# Designing a Minibinder Against a DUF2958 Domain-Containing Protein

The target is a bacterial DUF2958 domain-containing protein.

Target sequence: MMARYKERGYKMNLMTQELLAKFSKVGRQGNNPDPLVIAKFFNPCGRQTWLATEYDPQERMFFGYVSLFNTEHENEFGYFSLEDLLVLRIKPFGLAIERDLYFDPAPLSVVKKRETIY

Starting binder sequence: MPEKEKVVELPNGVKVLFMVTKGKNVYLAVAVGDDVFIWSLPAKSEKKIKKMEKYFEKLVKLLDKLKDEEDIEKVIEKIFKEIEEE

A model of the two together, with the target as the first chain:
């Protein structure tokens, strides 16, 4: 039997018009070994972190640095969809993935130090 | 990992959560059977965080003695409405 979530109060939006504009302005960063991280998404109950550097609004797909267990050999660049983040529910209370509302964009190397991400 | 987390499991099986995340979001949640009631807000100030923590304590106290799921849900809705009216 699936849990039913009855949510009230603030509704977290992982994508906003402001954020969309930031991704559009920066564009692709494939030739930059230290790309600008524009947004941080994270599991509020754990260590999983998604550092987004690009977003394709047609495919609703991010590109960025993904840290699931925060180990150097497993942390890596990858693609992740907006839908993948939106459907995640973290047991036992079913909390959702958060966007860091106070995130300051910075090059990946800076963000790694700031967030203790390898 | 959250900055602060309190979880209480009551004898009637109800679970109550208070959590402050590193993103400065505050969660107050109650799990009742297959239902989870979740209240959240961004809270930059310690004053707001302490206020939400007091609502957590109130929920735990009020729910501790209830057995009927409809009464439990009424208490949850009452408290969440009080939070909204502030």
């Amino acid at each position: 039997m699936m849990a039913r979530y009855k949510e009230r109060g603030y509704k977290m939006n992982l994508m906003t018009q402001e954020l969309l504009a930031k991704f559009s302005k920066v564009g692709r960063q494939g030739n930059n070994p230290d790309p600008l991280v524009i947004a941080k998404f994270f599991n509020p109950c754990g260590r999983q972190t998604w550092l987004a550097t690009e977003y394709d609004p047609q495919e609703r797909m991010f590109f960025g640095y993904v840290s699931l267990f925060n180990t150097e050999h497993e942390n890596e660049f990858g693609y992740f969809s907006l839908e993948d983040l939106l459907v995640l529910r973290i047991k036992p209370f079913g909390l959702a993935i958060e966007r860091d509302l106070y995130f300051d964009p910075a090059p990946l190397s800076v963000v790694k130090k700031r967030e203790t991400i390898y | 990992m959250p900055e602060k987390e309190k979880v209480v499991e009551l004898p009637n099986g109800v679970k109550v959560l208070f959590m402050v995340t590193k993103g400065k979001n505050v969660y107050l949640a109650v799990a009742v059977g297959d239902d989870v009631f979740i209240w959240s807000l961004p809270a930059k100030s310690e004053k707001k965080i302490k206020k939400m923590e007091k609502y957590f304590e109130k929920l735990v106290k009020l729910l501790d003695k209830l057995k009927d799921e409809e009464d439990i849900e009424k208490v949850i809705e009452k408290i969440f409405k009080e939070i909204e009216e502030e």

Every structure and every binding outcome described here was computed by a model, and none was measured at the bench.

## 1. D35S

The first edit replaced Asp35 of the binder, on its fourth strand, with serine. The modelled interaction was essentially unchanged, so the parent sequence kept its aspartate.

Asp35 had formed salt bridges with two positively charged target residues, Arg4 and Lys6. Serine is smaller and carries no charge, so both salt bridges disappeared, leaving only a marginal contact with Arg4. On paper that is a real loss, yet the prediction hardly registered it. One likely reading is that these charge pairs add little here beyond what the neighboring residues already supply: Asp34 and Val36, on either side, hydrogen-bond through their backbones to the target's Arg4 and Lys6.

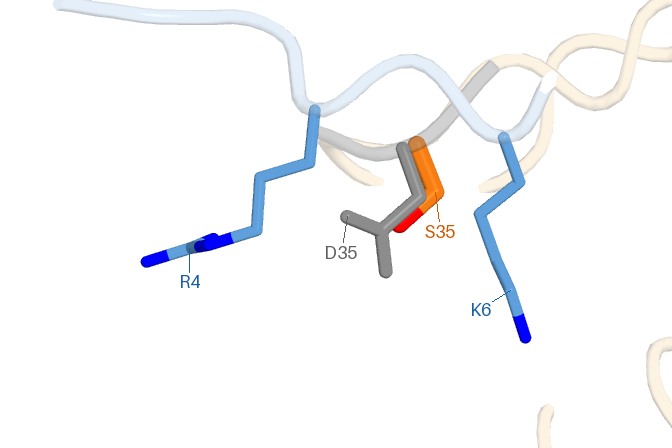
Close-up of D35S, with the old side chain in gray, the new one in orange and the target's Arg4 and Lys6 in blue. Here and below, any dashes link polar atoms that lie close in one sampled model; a bond that most other predictions lack is treated as absent in the text.

## 2. G23N

Gly23 sits in the loop between the binder's second and third strands, and this edit gave it an asparagine side chain. The edited binder is predicted to bind better than the parent sequence, by a plain margin, and N23 became part of the parent for the steps that follow.

Glycine has no side chain to offer, and it had made only slight contact with the target's Phe42, Glu98 and Tyr102. Asparagine reached much more. It lay against the target's Phe42, Asp100 and Leu101, formed a hydrogen bond with Glu98, and used its side chain to hydrogen-bond with the backbone of Arg99 and Leu101. A small polar side chain probably suits this spot because the target presents so many hydrogen-bonding partners there.

The surroundings shifted too. The binder's Leu17 gained contact with Leu95, Lys22 with Phe42, and Asn25 with Tyr10, while Lys24 and Lys44 both lost Tyr102 and Ile38 lost Leu95.

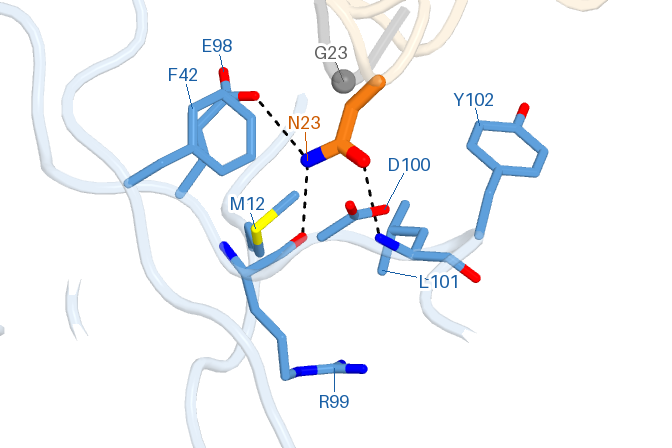
Close-up of G23N, showing the target's Met12, Phe42, Glu98, Arg99, Asp100, Leu101 and Tyr102.

## 3. N23L

This step returned to the same loop position and exchanged the new Asn23 for leucine. The predicted effect was strongly negative, and asparagine stayed in the parent sequence.

Leucine is similar in size to asparagine but entirely nonpolar. It cannot make the side-chain hydrogen bonds that Asn23 had formed with Glu98 and with the backbone of Arg99 and Leu101. The model no longer settled on a reliable placement of the binder, so there are no new contacts to compare. The likeliest explanation is that losing those hydrogen bonds costs more than a greasy side chain can repay, even with Phe42 and Leu101 close by on the target.

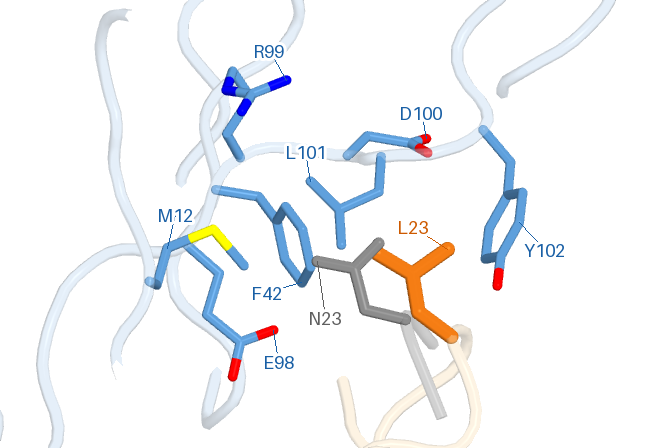
Close-up of N23L, showing the target's Met12, Phe42, Glu98, Arg99, Asp100, Leu101 and Tyr102.

## 4. K15L

Lys15, on the binder's second strand, became leucine. The edited binder is predicted to bind about as well as the parent sequence, which therefore kept its lysine.

Lys15 had rested against the target's Phe93, and Leu15 did the same. Swapping a long charged side chain for a compact nonpolar one might be expected to strengthen contact with an aromatic ring, but no benefit appeared in the prediction. Nearby, the binder's Leu17 lost its contact with Leu95, which may have offset any small gain.

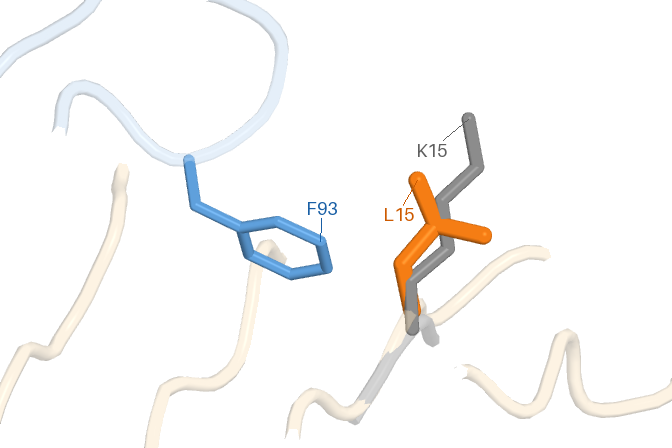
Close-up of K15L, showing the target's Phe93.

## 5. T21H

Thr21, near the end of the binder's second strand, was changed to histidine. This edit is expected to hurt binding badly, and the parent sequence kept threonine.

Thr21 had touched the target's Pro44 and Glu98 and had hydrogen-bonded with Glu98. Histidine can also form hydrogen bonds, so polarity alone doesn't obviously account for the result. It is considerably larger than threonine, though, and a plausible inference is that this part of the interface has no room for the added bulk. With the edit in place the model gave no dependable arrangement of the two proteins, so the clash, if there is one, can't be read from the contacts.

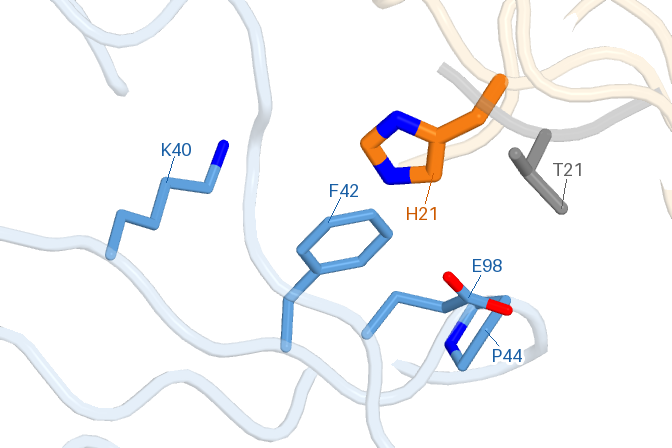
Close-up of T21H, showing the target's Lys40, Phe42, Pro44 and Glu98.

## 6. K22D

Lys22 lies in the same loop as Asn23, and here its positive charge was replaced by the negative charge of aspartate. The model saw no meaningful difference in binding, and lysine remained in the parent sequence.

Both side chains lay against the target's Phe42, and no other contact was reported to change. Since reversing the charge made so little difference, the charge at this position probably matters little to the predicted interface.

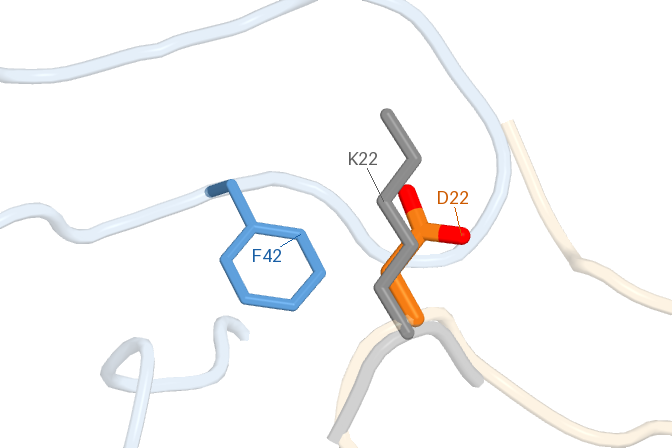
Close-up of K22D, showing the target's Phe42.

## 7. M19S

Met19, in the middle of the binder's second strand, was cut back to serine. The modelled interaction got weaker, by a plain margin, and the parent sequence retained methionine.

Met19 had covered the target's Cys45 and Leu95 with a long, nonpolar side chain. Serine, short and polar, lost both and made only faint contact with Pro44. The start of the binder came away as well: Met1 lost its contact and its backbone hydrogen bond with Gly46, and Pro2 lost Cys45. There were gains, including a salt bridge from the binder's Lys22 to Glu115 and contacts from Tyr27 to Pro44 and Glu98, but they did not make up the difference. The result fits a need for nonpolar bulk at position 19.

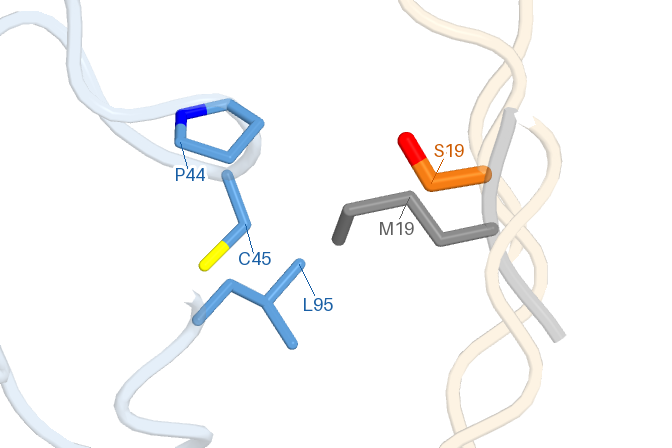
Close-up of M19S, showing the target's Pro44, Cys45 and Leu95.

## 8. K15W

Position 15 was tried again, this time with tryptophan in place of lysine. The predicted binding again stayed level with that of the parent sequence, and Lys15 was kept.

Tryptophan brings a large aromatic surface to a position facing the target's Phe93, a pairing that often looks attractive. Trp15 did contact Phe93, but so had Lys15, and no other contact was reported to change. The extra aromatic surface evidently bought nothing the model valued.

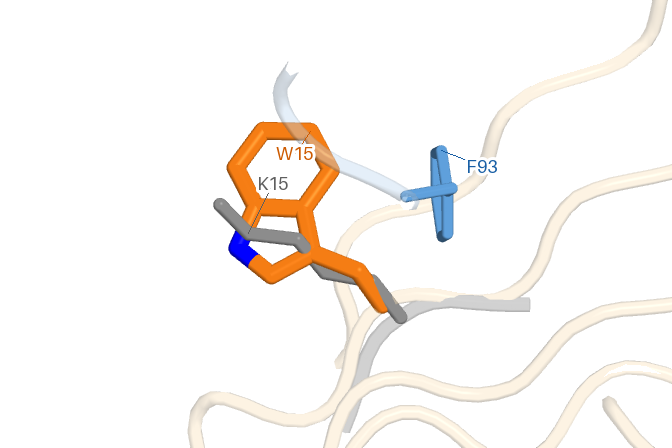
Close-up of K15W, showing the target's Phe93.

## 9. W39L

Trp39, on the binder's fourth strand, was replaced by leucine. The edit is expected to help binding, by a plain margin, and L39 joined N23 in the parent sequence.

The contacts do not explain why. Trp39 had touched the target's Arg8, and Leu39 touched the same residue, with no other gain or loss reported. What can be said is that the large aromatic ring was not needed here, and that a smaller nonpolar side chain kept the contact with Arg8.

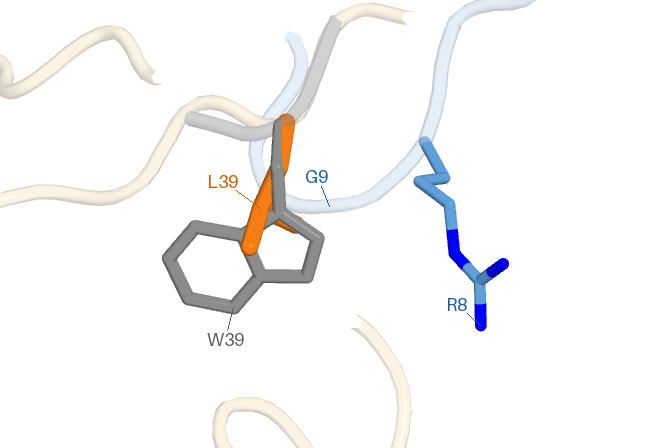
Close-up of W39L, showing the target's Arg8 and Gly9.

## 10. P42L

Pro42 sits toward the end of the binder's fourth strand, and this edit turned it into leucine. The modelled interaction got stronger, again by a plain margin, so the parent sequence now carried N23, L39 and L42.

Pro42 had touched only the target's Tyr10. Leu42 kept that contact and added one with Leu101. Leucine's longer nonpolar side chain is well suited to covering another leucine, and this added contact is the likeliest source of the gain. One less welcome change came with it: the binder's Lys22 now lay close to the target's Lys40, placing two positive charges near each other.

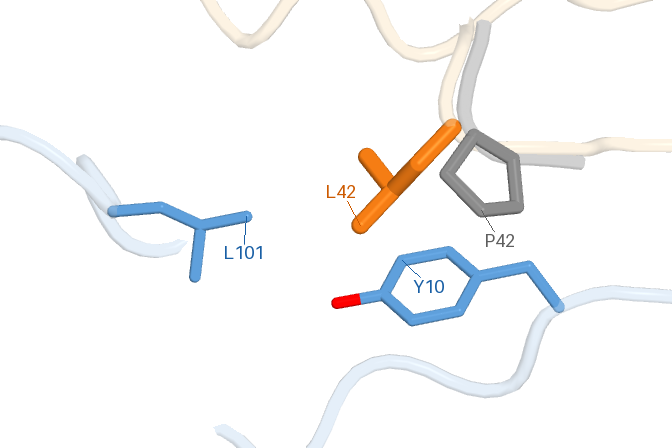
Close-up of P42L, showing the target's Tyr10 and Leu101.

## 11. A29F

Ala29, on the binder's third strand, was enlarged to phenylalanine. The predicted effect was negative and large, and the parent sequence kept alanine.

Judged by its own contacts, the new side chain looked productive: Ala29 had touched the target's Phe93, and Phe29 touched both Phe93 and Leu95. Its neighbors paid for it, however. The binder's Leu17 lost Leu95, and Ala31 lost Phe93. The big ring probably displaced side chains that had already fitted well, so one residue's gain came at the expense of the surrounding surface.

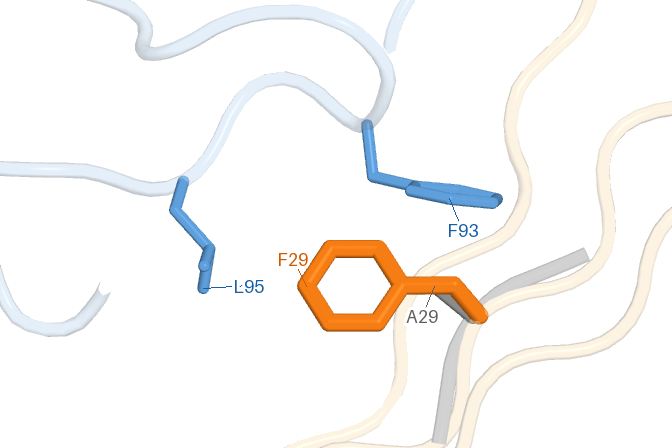
Close-up of A29F, showing the target's Phe93 and Leu95.

## 12. A31L

Two residues along the same strand, Ala31 was enlarged to leucine. Predicted binding was about the same as for the parent sequence, and alanine stayed.

Both Ala31 and Leu31 rested against the target's Phe93, so the larger side chain added no new partner. Elsewhere, the binder's Asp35 lost its salt bridge with Lys6. Step 1 had already suggested that this charge pair contributes little to the prediction, which is consistent with the neutral outcome here.

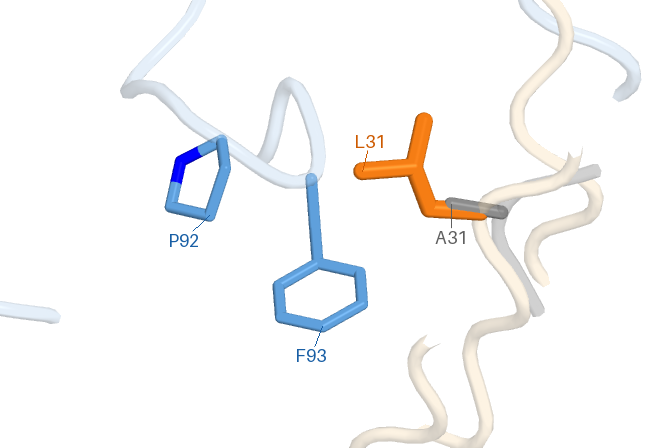
Close-up of A31L, showing the target's Pro92 and Phe93.

## 13. E77A

Glu77, on the binder's second helix, was trimmed to alanine. The prediction barely moved, and the parent sequence kept glutamate.

Glu77 had formed a salt bridge with the target's Arg8. Alanine has no charge and little reach, so the salt bridge was lost and only a slight contact remained. The binder's Glu84 also pairs with Arg8, which may be why losing one of the two partners mattered so little.

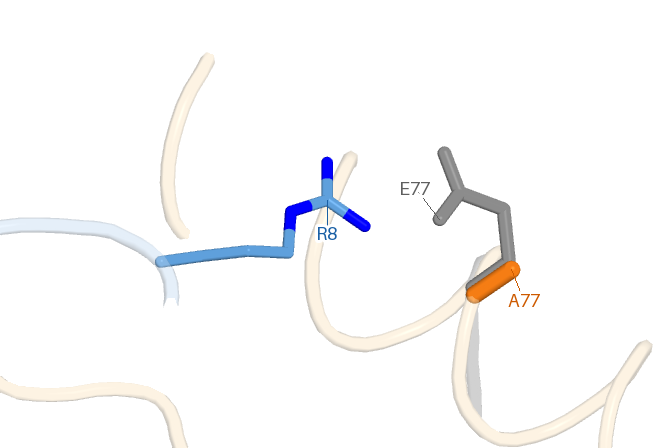
Close-up of E77A, showing the target's Arg8.

## 14. E84D

Glu84, farther along the same helix, was shortened to aspartate. The modelled interaction was neither clearly stronger nor clearly weaker, and the parent sequence was left as it was.

Aspartate carries the same negative charge on a shorter side chain, and it kept the salt bridge with the target's Arg8. With charge and contact both preserved, a neutral result is unsurprising.

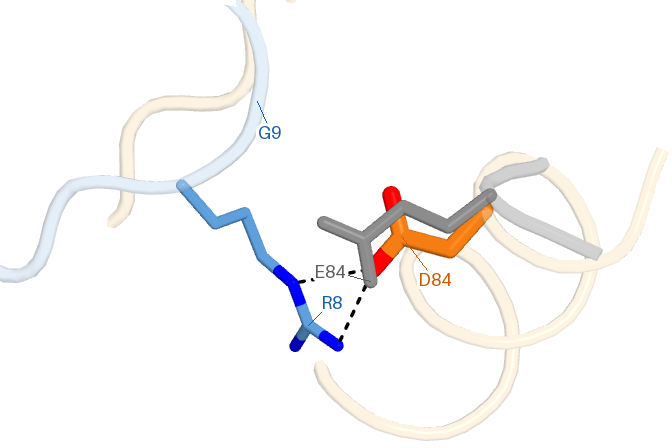
Close-up of E84D, showing the target's Arg8 and Gly9.

## 15. K22M

Lys22 was edited once more, now to methionine, which is similarly long but uncharged. The edited binder is predicted to bind about as well as the parent sequence, so lysine stayed.

The edit removed the unfavorable closeness between Lys22 and the target's Lys40 while keeping contact with Phe42. That sounds like a clean improvement, yet none was predicted. Together with K22D, it suggests that this position tolerates positive, negative and neutral side chains alike.

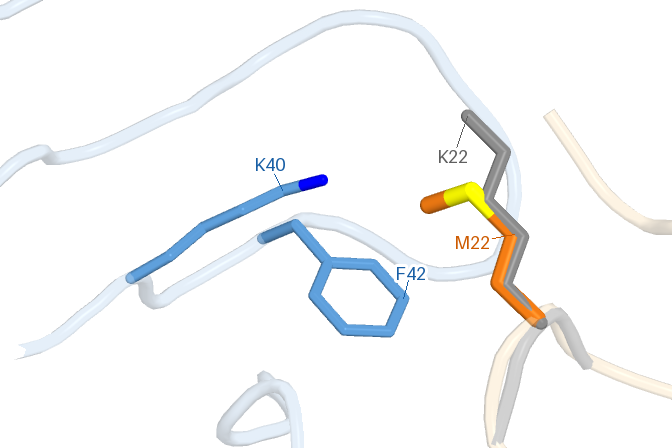
Close-up of K22M, showing the target's Lys40 and Phe42.

## 16. L42A

The leucine introduced at position 42 was cut down to alanine. The edit is expected to hurt binding, by a plain margin, and Leu42 remained in the parent sequence.

Alanine still touched the target's Tyr10 but no longer reached Leu101, the same contact that had appeared with P42L. This supports the idea that nonpolar reach toward Leu101 is useful. It may not be the whole story, because the start of the binder also let go: Met1 lost Gly46 and Pro2 lost Cys45. New contacts from Met19 to Pro44, Asn23 to Met12 and Asn25 to Glu98 did not compensate.

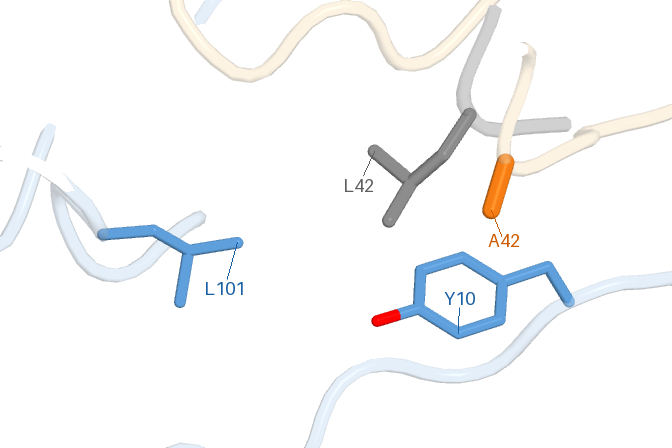
Close-up of L42A, showing the target's Tyr10 and Leu101.

## 17. K15D

The last edit put aspartate at position 15, reversing the charge of the lysine. Predicted binding held steady, and the parent sequence kept Lys15.

Asp15 still touched the target's Phe93, as lysine, leucine and tryptophan had. Four very different side chains gave similar predictions, so this position appears to have little influence on binding.

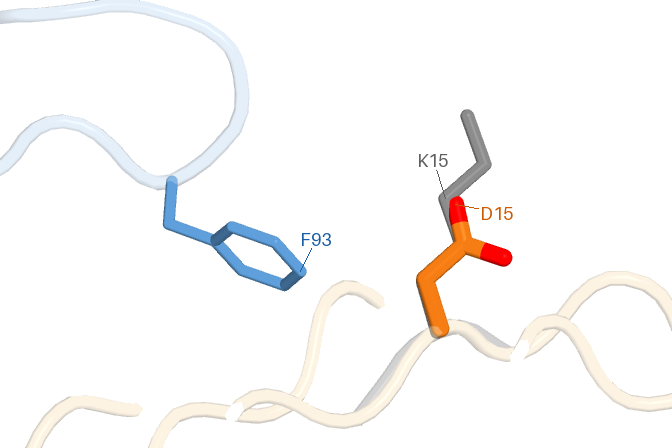
Close-up of K15D, showing the target's Phe93.

## The final design

The best design overall combines G23N, W39L and P42L, and is predicted to bind far better than the starting sequence, with a confidently modelled interface.

Final binder sequence: MPEKEKVVELPNGVKVLFMVTKNKNVYLAVAVGDDVFILSLLAKSEKKIKKMEKYFEKLVKLLDKLKDEEDIEKVIEKIFKEIEEE

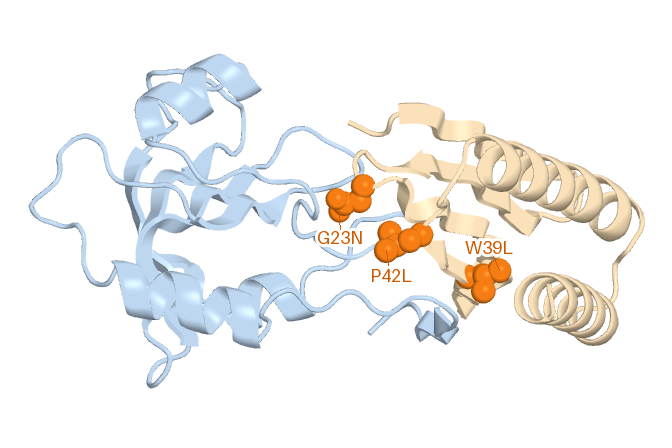
The whole final complex, with the target in pale blue, the binder in pale orange, and the side chains that differ from the start as orange spheres.

## What this target wants from a binder

The predictions favor a polar, hydrogen-bonding side chain at position 23, in the loop facing the target's Phe42 and its stretch from Glu98 to Leu101. Asparagine did well there, while leucine, close in size but nonpolar, did very badly.

They favor nonpolar reach at positions 19 and 42. Methionine at 19 covers the target's Cys45 and Leu95, and leucine at 42 covers Tyr10 and Leu101. Shortening either one weakened the modelled interaction and also loosened the start of the binder, so the side chain's own contacts may account for only part of each loss. At position 39, leucine was preferred to tryptophan, for reasons the contacts do not reveal.

Bulk calls for caution where the binder already fits closely. Phenylalanine at position 29 and histidine at position 21 were both strongly unfavorable, so the predictions favor keeping the small alanine and threonine. Extra size is not harmful everywhere, since leucine at position 31 was tolerated, but it brought no gain.

Charge seems to count for less than it first appears. Losing the salt bridges of Asp35 or Glu77 changed little when each was tried alone; losing several together was never tested. Positions 15 and 22 accepted every side chain tried, which makes them reasonable places to adjust other properties of the binder, and poor places to look for stronger predicted binding.

The broader lesson is to judge an edit by the whole interface. A new contact is worth having when it fills a gap, as Leu42 appears to do, and may be worth little when it pushes good neighbors aside, as Phe29 seems to.